A single tryptophan stands out at this site: a broad, flat, greasy side chain on a strand, in a neighborhood crowded with lysines. It belongs to a SnoaL-like domain-containing protein from Flavobacteriales, and the binder facing it is a nanobody, a small antibody domain that reaches its target mostly through three loops, CDR1, CDR2 and CDR3.

Target sequence: MMNKLNNMKKLLLLFLVIAFMGCETKTVEVPVKGGEIMLGKNKGSKFYIAPDENVDVVKNLLKSWNNMDPDGMFEVLEDTITWWVATEKKPIKADKEFIKEYLKSYDSISQVVQGYIPHQWEGQQHVVVSVASREKKYKKDGTFEDDRLFERFFVRDGKIFQVQAWSADWYTND

The tryptophan is W83. V85 and I92 lie near it on strands, and a helix adds F98, E101, Y102, K104 and S105. Positive charge comes from K89, K90, K93, K139 and K140, negative charge from E88 and D141. A binder here has to serve both greasy and charged surfaces.

Starting nanobody: DVQLVESGGGLVQPGGSLRLSCAASESIVKFNMLAWYRQGPGEQRELVAVIFPSGGTYYADSVKGRFTISRDNAKNMVYLLMSNLRPEDTAVYYCNRLLGTPWGQGTQVTVSS

Computed backbone of the complex, before any changes:
Amino acid sequence: MMNKLNNMKKLLLLFLVIAFMGCETKTVEVPVKGGEIMLGKNKGSKFYIAPDENVDVVKNLLKSWNNMDPDGMFEVLEDTITWWVATEKKPIKADKEFIKEYLKSYDSISQVVQGYIPHQWEGQQHVVVSVASREKKYKKDGTFEDDRLFERFFVRDGKIFQVQAWSADWYTND
Amino acid sequence: DVQLVESGGGLVQPGGSLRLSCAASESIVKFNMLAWYRQGPGEQRELVAVIFPSGGTYYADSVKGRFTISRDNAKNMVYLLMSNLRPEDTAVYYCNRLLGTPWGQGTQVTVSS
């Protein structure tokens, strides 16, 4: 009699656990919105934080960049990307040949990211990943570059198609 | 404060050659990438050729195989050797750092048809 009661208690507990697990509420996640597009046909659109898989795309790019690995870079870059320097009116079209030639000038690259912000405004067809970082590049001539970077990586379909970059010298002793 | 001064432009017949020069006001060794751009009549300025510190080069498809960029670090000079010139190569040619400003006055190349 006690074994049947204990088995019924275990069965009841199991049923309660199954019933509790089966009564799963579907929550609608509402994106936190902020910021605003101020110009053009999309004026008034709010921003929200985009999915982190877009950050993973940029992390993979920068891992390959730090390894000076053009083949790895082009797993997450489109075949030709648009590279904007903020002060230029016409971008550079960069393909794998361009990047291979660019990298031949350096012995090593170290870009250390301070943060990634994946964002999108409502109706935007791509995600922007904004990145603040410090980049050291050691040239084959024995000199180096030490830059404070702000970059915007434009992501669609798991690949980067555009990069916008701002840079300034880094001075740690100042 | 770095000045880049272009020269060597002129009038040339189709199939002809010219060598453009770019003189820097200070050592070009400290620049990462040096480039030639051009702007044709009514067109936007476009990249023509790049020379990297390694000595590697990159060319726009429209000039590949016809133009050669080079540099002489001792003389602070960048060159563009243009061969087999065509009327569509008619433009003002500018020398600059790949990501740099300001622009010089450029040098006019005119290929008469």
């Amino acid at each position: 009699m006690m074994n049947k009661l204990n088995n019924m208690k275990k069965l009841l507990l199991l049923f309660l656990v199954i019933a509790f697990m089966g009564c799963e509420t579907k929550t609608v996640e509402v994106p936190v919105k902020g910021g605003e597009i101020m110009l053009g046909k999309n004026k008034g659109s709010k921003f929200y934080i985009a999915p982190d898989e877009n950050v993973d795309v940029v992390k993979n790019l920068l891992k390959s960049w730090n390894n000076m690995d053009p083949d790895g870079m082009f797993e997450v870059l489109e075949d030709t990307i648009t590279w904007w320097v903020a002060t230029e009116k016409k971008p550079i079209k960069a393909d794998k040949e361009f990047i291979k030639e660019y990298l031949k000038s350096y012995d090593s690259i170290s870009q250390v990211v301070q943060g990634y912000i994946p964002h999108q405004w409502e109706g935007q067809q791509h995600v922007v990943v904004s990145v603040a970082s410090r980049e050291k590049k050691y040239k084959k001539d024995g000199t180096f570059e030490d830059d404070r970077l702000f970059e915007r990586f434009f992501v669609r379909d798991g690949k980067i198609f555009q990069v916008q970059a701002w840079s300034a010298d880094w001075y740690t002793n100042d | 404060d770095v000045q880049l001064v272009e020269s060597g432009g002129g009038l040339v017949q189709p199939g002809g050659s010219l060598r453009l020069s770019c003189a820097a006001s200070e050592s070009i060794v400290k620049f990462n990438m040096l480039a030639w751009y051009r702007q044709g009549p009514g067109e936007q300025r476009e990249l023509v050729a790049v020379i990297f510190p390694s000595g590697g080069t990159y060319y726009a498809d429209s000039v590949k195989g016809r133009f050669t960029i080079s540099r002489d670090n001792a003389k602070n000079m960048v060159y563009l050797l243009m061969s087999n010139l065509r009327p569509e190569d008619t433009a003002v040619y500018y020398c600059n750092r790949l990501l740099g400003t300001p622009w010089g006055q450029g040098t006019q190349v005119t290929v008469s048809s």

Binder residues are counted straight along this chain, not by an antibody numbering scheme. Every structure and every outcome below is computed, judged from the modelled contact surface between the two proteins, and none is measured. Whether any of these designs really binds is unknown. "The parent sequence" means the best design so far, and each candidate is compared with it.

Problem: The first candidate makes two swaps in CDR1, F31Y and M33P. In the parent sequence, F31 has no steady contact with the target, while M33 packs against Y102. What happens when the first gains a hydroxyl and the second becomes a compact proline?

Solution: The pair is predicted to improve binding, and it becomes the parent sequence. Y31 now packs on K140 and D141, and P33 on S105. The whole binder shifts: S54 gains a hydrogen bond to E101, and L98 moves from I92 to Y102, while N32 loses its hydrogen bonds to Y106 and E145. With the swaps made together and the pose moving, neither can claim the gain.

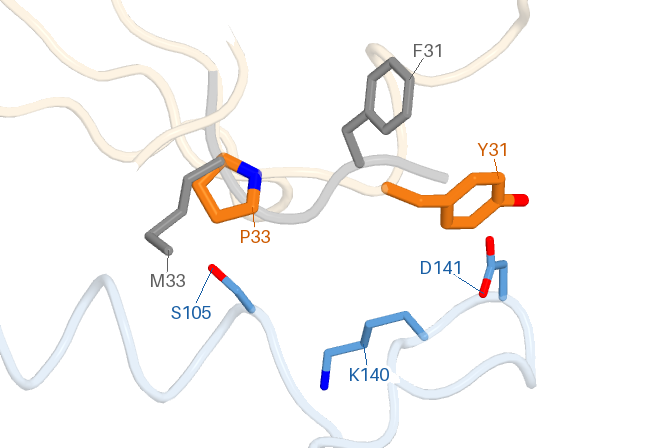
F31Y and M33P, with the old binder laid onto the new pose: old side chains gray, new ones orange, and target residues S105, K140 and D141 blue. Each close-up shows one of several predicted models, with close polar atoms joined by dashes; only those that persist from model to model count as bonds in the text.

Problem: In CDR2, S54 hydrogen-bonds to the target's E101. The swap S54T keeps the hydroxyl and adds a methyl group. Is there a use for it?

Solution: Yes, S54T is expected to help, and it is carried forward. T54 keeps the hydrogen bond to E101 and also packs on K104. The extra methyl probably supplies that added contact.

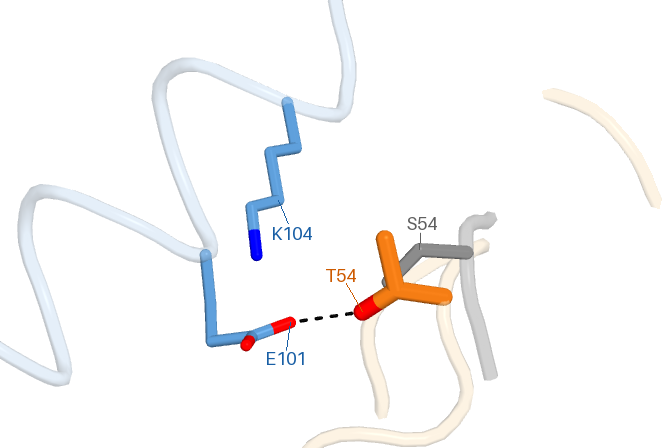
Close-up of S54T with target residues E101 and K104.

Problem: Next come two CDR2 swaps, F52L and T54S. F52 packs on F98, E101 and Y102 of the target helix; T54 bonds to E101 and packs on K104. Can a smaller, non-aromatic side chain do the work of F52 while position 54 returns to serine?

Solution: This candidate is predicted to be strongly harmful, and the parent sequence stays. The model no longer places the binder with any confidence, so there are no new contacts to interpret. Since T54S only undoes the previous swap, most of the large drop probably comes from losing the aromatic ring at position 52.

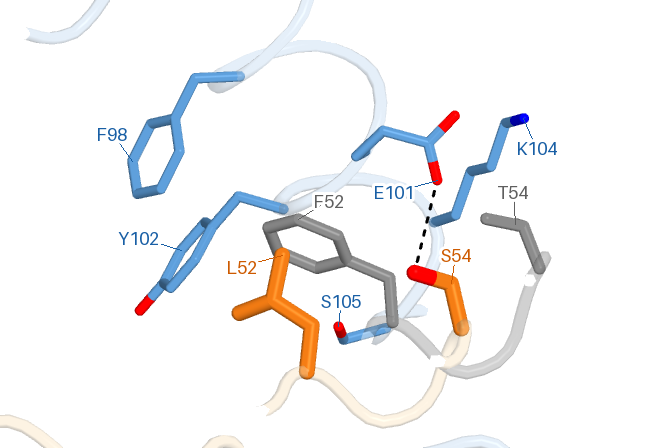
Close-up of F52L and T54S with target residues F98, E101, Y102, K104 and S105.

Problem: Y31Q and P33S make CDR1 more polar. Y31 packs on K140 and D141, and P33 packs on S105. Would polar side chains suit this charged edge of the target?

Solution: Together they are predicted to impair binding badly, so the parent sequence is kept. No dependable arrangement of the complex emerges, and the two effects can't be separated. Polar neighbors, it seems, are not enough to make this polar pair welcome.

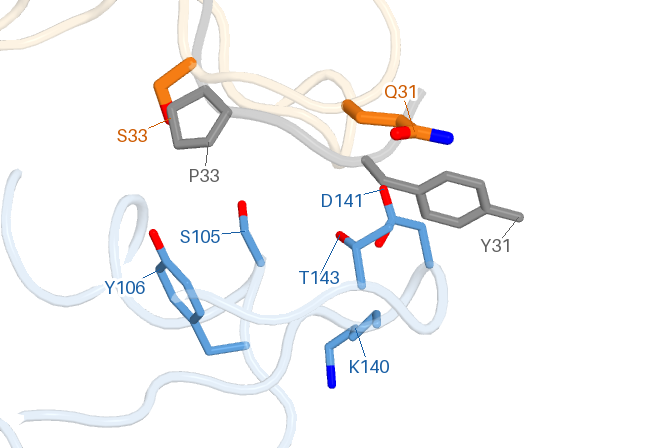
Close-up of Y31Q and P33S with target residues S105, Y106, K140, D141 and T143.

Problem: P53, in CDR2, packs on S105. The swap P53S puts a small hydroxyl-bearing side chain opposite the target's own serine. Does matching serine with serine pay?

Solution: P53S is expected to hurt, and it is not kept. S53 still packs on S105 and even gains a hydrogen bond to it. The likely cost is proline's greater nonpolar surface, which the new bond does not appear to repay.

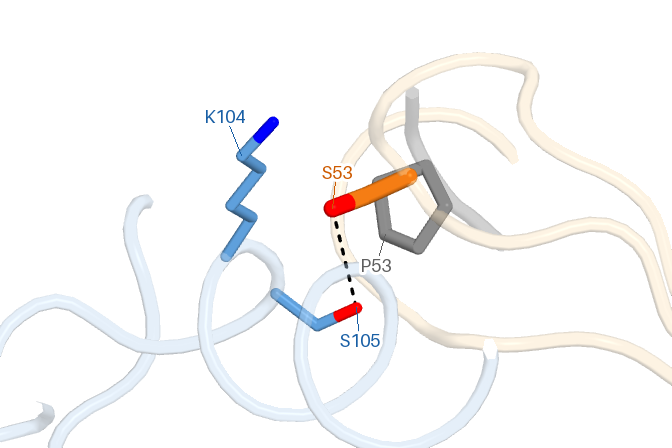
Close-up of P53S with target residues K104 and S105.

Problem: Two neighbors in CDR3 change at once, L98N and L99Y. L98 packs on Y102, and L99 packs on W83 and V85. What if one becomes polar and the other a large aromatic with a hydroxyl?

Solution: The pair is predicted to be very harmful, and the parent sequence remains. The modelled complex loses its definition, leaving nothing to read contact by contact. Placing polar asparagine where leucine met Y102 is a plausible cause, but the candidate does not separate it from L99Y.

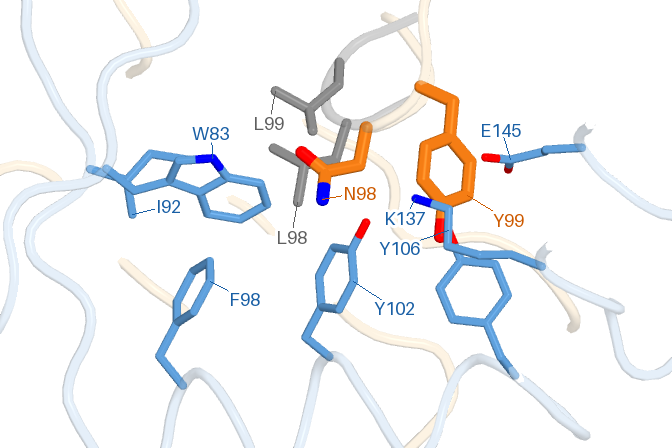
L98N and L99Y, with the variant laid onto the earlier design's pose, beside target residues W83, I92, F98, Y102, Y106, K137 and E145.

Problem: F52V and T54A trim CDR2. F52 covers F98, E101 and Y102, while T54 bonds to E101 and packs on K104. How much of that can be cut away?

Solution: Not this much, by the prediction: binding is expected to suffer severely, and the swaps are dropped. Again no reliable pose is found. Valine lacks the aromatic ring and alanine lacks the hydroxyl, so either loss could contribute.

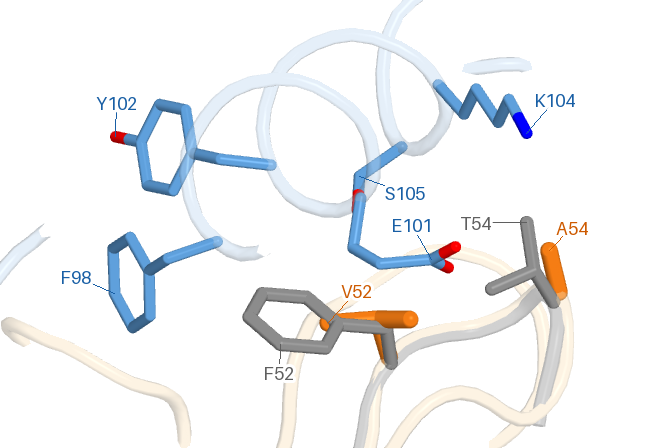
F52V and T54A, with the variant laid onto the earlier design's pose, beside target residues F98, E101, Y102, K104 and S105.

Problem: S27G and L98A shrink two side chains in different loops. S27, in CDR1, only brushes against D141; L98, in CDR3, packs on Y102. Does either small loss matter?

Solution: The combination is predicted to impair binding greatly, and the parent sequence stands. The binder's placement becomes uncertain. L98 had the more substantial contact, so its lost bulk is the likelier cause, though S27G is not tested alone.

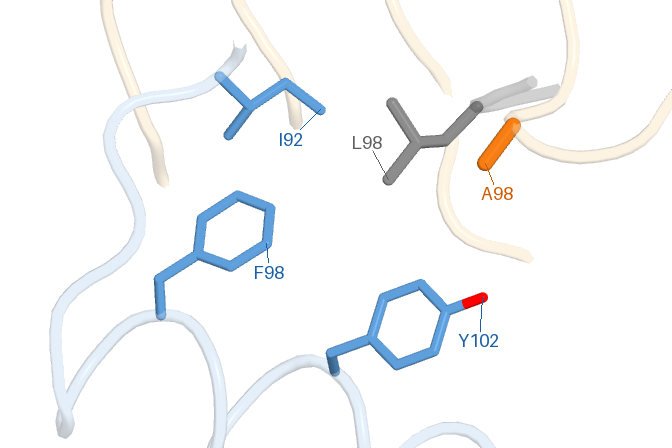
L98A, with the variant laid onto the earlier design's pose, beside target residues I92, F98 and Y102.

Problem: K30 sits in CDR1 without a steady target contact. The swap K30A removes its long, positively charged side chain. Would the interface notice?

Solution: Hardly: K30A is predicted to be harmless, with no clear change either way, and the parent sequence is left as it was. A30 also touches nothing steadily. Y37 stops packing on E88, but that loss leaves no clear mark on the outcome.

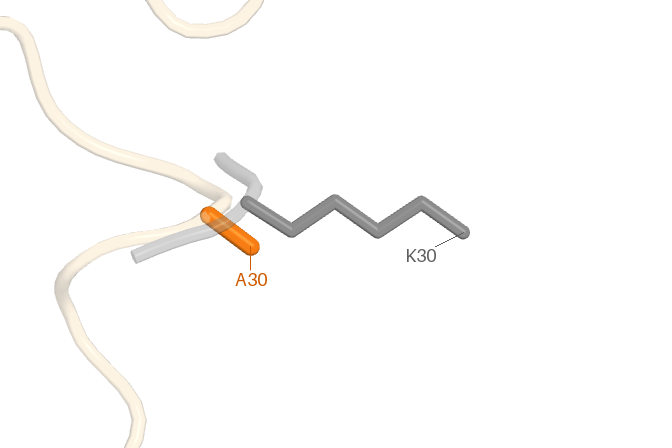
Close-up of K30A, where no target residue is close enough to be drawn.

Problem: F52Y and P53Q alter adjacent CDR2 positions. F52 packs on F98, E101 and Y102, and P53 on S105. Can this stretch take a hydroxyl on its ring and a longer polar neighbor?

Solution: The candidate is expected to hurt a great deal and is set aside. The model offers no settled pose. Both swaps add polarity to a contact made by nonpolar side chains, which may be the trouble, but their shares are unknown here.

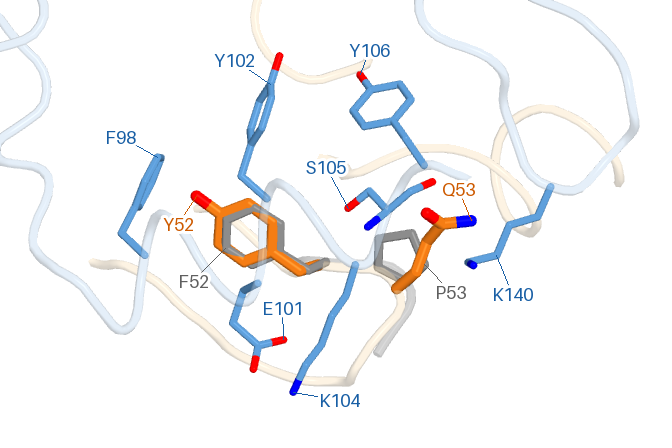
F52Y and P53Q, with the variant laid onto the earlier design's pose, beside target residues F98, E101, Y102, K104, S105, Y106 and K140.

Problem: Y31 packs on K140 and D141 from CDR1. The swap Y31M offers a flexible, nonpolar chain instead of a ring with a hydroxyl. Is contact alone what counts?

Solution: Apparently not, since Y31M is predicted to impair binding, and tyrosine stays. M31 packs on the same two residues. The contacts therefore don't explain the loss; what methionine lacks is the aromatic ring and the hydroxyl, and either may matter.

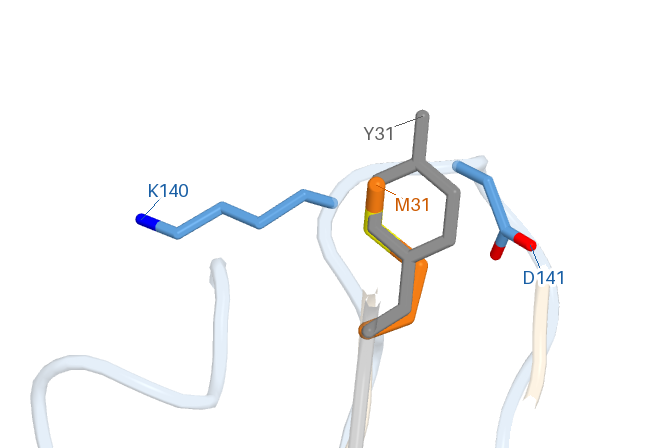
Close-up of Y31M with target residues K140 and D141.

Problem: F52Y returns, now beside P53Y. F52 still meets F98, E101 and Y102, and P53 still meets S105. Do two neighboring tyrosines serve CDR2 better?

Solution: They are predicted to be severely harmful, and the parent sequence is unchanged. Once more the complex has no trustworthy geometry. Added bulk at position 53 and added polarity at 52 are both possible causes, and this pair cannot tell them apart.

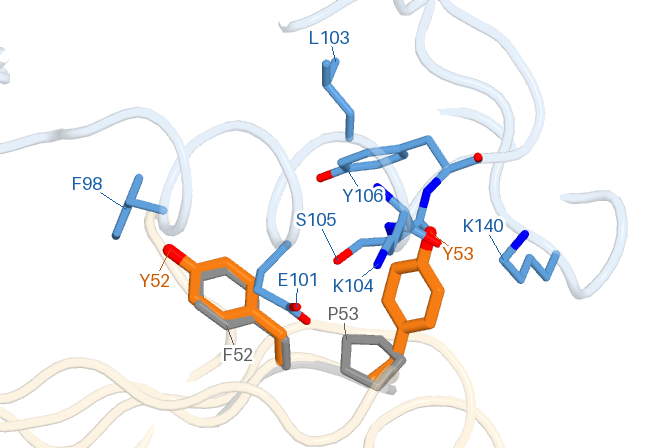
F52Y and P53Y, with the variant laid onto the earlier design's pose, beside target residues F98, E101, L103, K104, S105, Y106 and K140.

Problem: Y31D puts a negative charge in CDR1, where Y31 packs on K140 and D141. L99V trims CDR3, where L99 packs on W83 and V85. Does the charge find a lysine, and does the smaller side chain suffice?

Solution: The pair is expected to hurt, and neither swap is kept. D31 ends up near D141, a like charge, and V99 keeps V85 but loses W83. The pose also shifts: Y37 trades E88 for K90, Y58 gains packing and a hydrogen bond at D95, N32 loses its bond to K139, and P33 leaves S105. Charge repulsion at D141 is one likely cost among several changes.

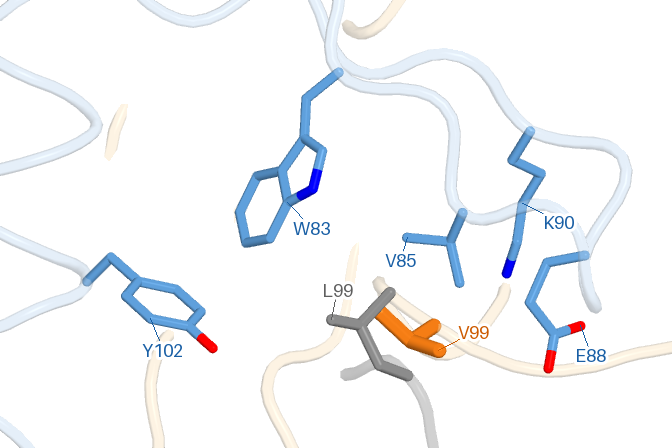
Close-up of L99V with target residues W83, V85, E88, K90 and Y102.

Problem: K30A returns, this time with L99F. K30 has no steady contact, and L99 packs on W83 and V85. Is there room for an aromatic ring beside the tryptophan?

Solution: The candidate is predicted to be helpful, and both swaps enter the parent sequence. F99 packs on W83, V85, E88 and I92, and its backbone hydrogen-bonds to T87. T101 also packs on T87, while D61 loses a salt bridge with K93. Because K30A alone made no clear difference, the gain probably comes mainly from the larger, aromatic side chain at 99.

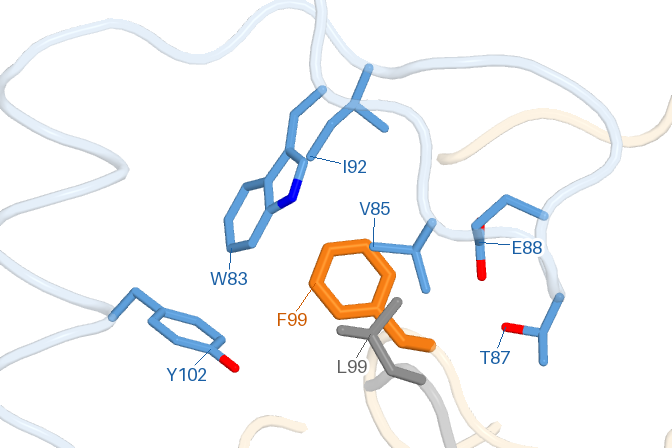
Close-up of L99F with target residues W83, V85, T87, E88, I92 and Y102.

Problem: G56R adds a long positive side chain to CDR2, where G56 barely reaches E101. F99Y adds a hydroxyl in CDR3, where F99 packs on W83, V85, E88 and I92 and its backbone bonds to T87. Is more reach, with more polarity, an advantage?

Solution: Together these swaps are predicted to impair binding, so the parent sequence holds. R56 does form a salt bridge with E97 and packs on E97 and E101. Y99 keeps W83, V85 and E88 and adds Y102, but loses I92 and the backbone bond to T87. Elsewhere, Y31's backbone bonds to S105, E43 pairs with K89, and Q44's side chain bonds to the backbone of A86; N32 loses K139, and Y37 loses both its bond to E88 and its packing there. The new polar contacts seem not to repay what is lost, though the two swaps remain entangled.

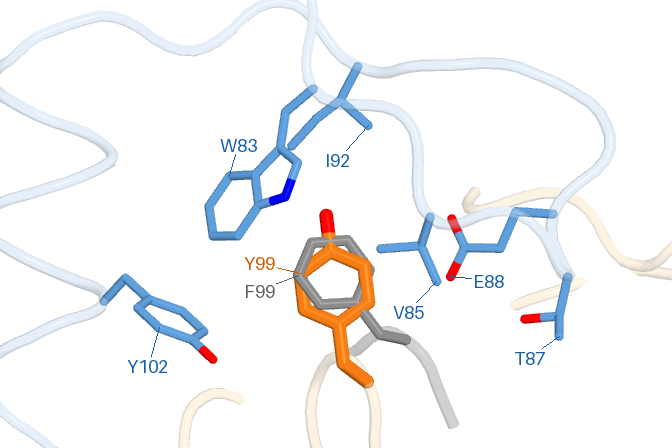
Close-up of F99Y with target residues W83, V85, T87, E88, I92 and Y102.

Problem: Now F52Y stands alone. F52 packs on F98, E101 and Y102, and tyrosine differs from it by a single hydroxyl. Can so small a change matter?

Solution: It is predicted to matter greatly: F52Y alone is strongly harmful, and phenylalanine stays. No confident placement survives, so the new contacts are unknown. The ring is still there, which points to the added hydroxyl as poorly suited to this spot.

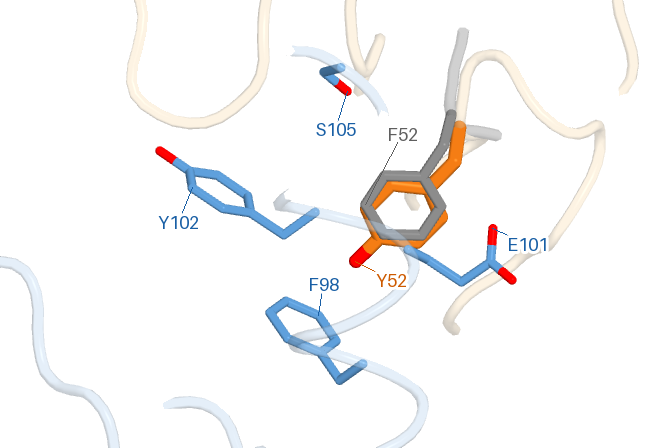
Close-up of F52Y with target residues F98, E101, Y102 and S105.

Problem: L34M changes a CDR1 residue with no steady target contact, and P53I changes the CDR2 proline that packs on S105. Does a larger nonpolar side chain at 53 find more to touch?

Solution: It does, and the pair is expected to help, so both swaps are carried forward. I53 packs on K104, S105 and K140, and L98 now reaches F98 as well. M34 still has no steady contact. The broader nonpolar contact at 53 is a likely reason, but L34M was not tried separately.

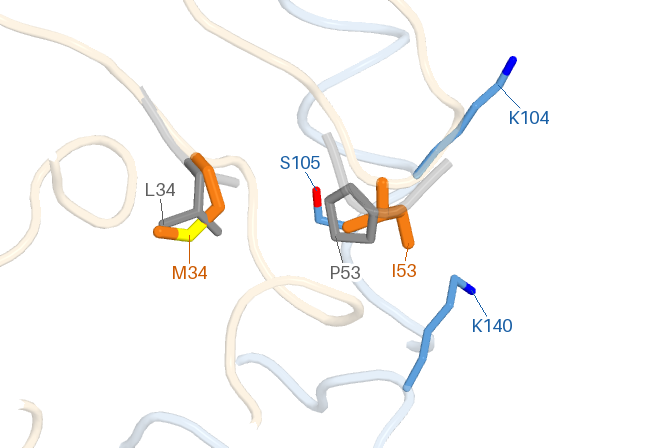
Close-up of P53I and L34M with target residues K104, S105 and K140.

This last parent sequence is the overall best, with a large predicted improvement over the starting nanobody. It carries K30A, F31Y, M33P, L34M, P53I, S54T and L99F.

Final nanobody: DVQLVESGGGLVQPGGSLRLSCAASESIVAYNPMAWYRQGPGEQRELVAVIFITGGTYYADSVKGRFTISRDNAKNMVYLLMSNLRPEDTAVYYCNRLFGTPWGQGTQVTVSS

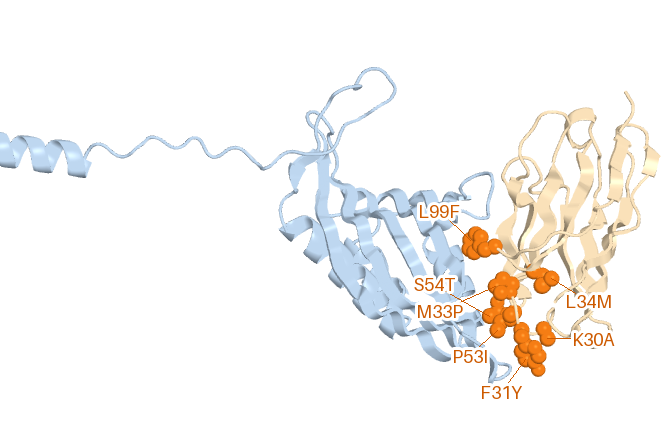
The whole final complex, with the target pale blue, the binder pale orange, and the side chains that differ from the start shown as orange spheres.

What does this target want from a binder? The predictions favor a nonpolar aromatic at position 52, against F98, E101 and Y102. Phenylalanine is the clearest requirement: tyrosine alone is predicted to be very harmful, and leucine and valine fared equally badly in company with changes at 54. Position 99 favors phenylalanine too, spread over W83, V85, E88, I92 and Y102. Valine and tyrosine there did poorly, but always alongside other swaps.

Around these two, position 98 appears to want leucine's nonpolar bulk near F98 and Y102, although alanine and asparagine were tried only in pairs. Position 53 favors a nonpolar side chain that can lie over K104, S105 and K140; isoleucine did well together with L34M, while serine alone was predicted to hurt. At 54, threonine combines a hydrogen bond to E101 with packing on K104.

In CDR1, tyrosine at 31 suits K140 and D141 better than methionine, and an acid there risks sitting beside D141. Proline at 33 belongs to a helpful pair, so its own share is unproven. Position 30 looks free to vary. On the framework, E46 forms a modelled salt bridge with K90, and Y37 bonds to E88, but neither residue was varied.

The broad advice is to protect the nonpolar core at 52, 98 and 99 first, and to be wary of adding polar groups there. A new hydrogen bond or salt bridge is no guarantee of a better prediction: S53 gained one, and so did R56, yet both candidates were expected to do worse.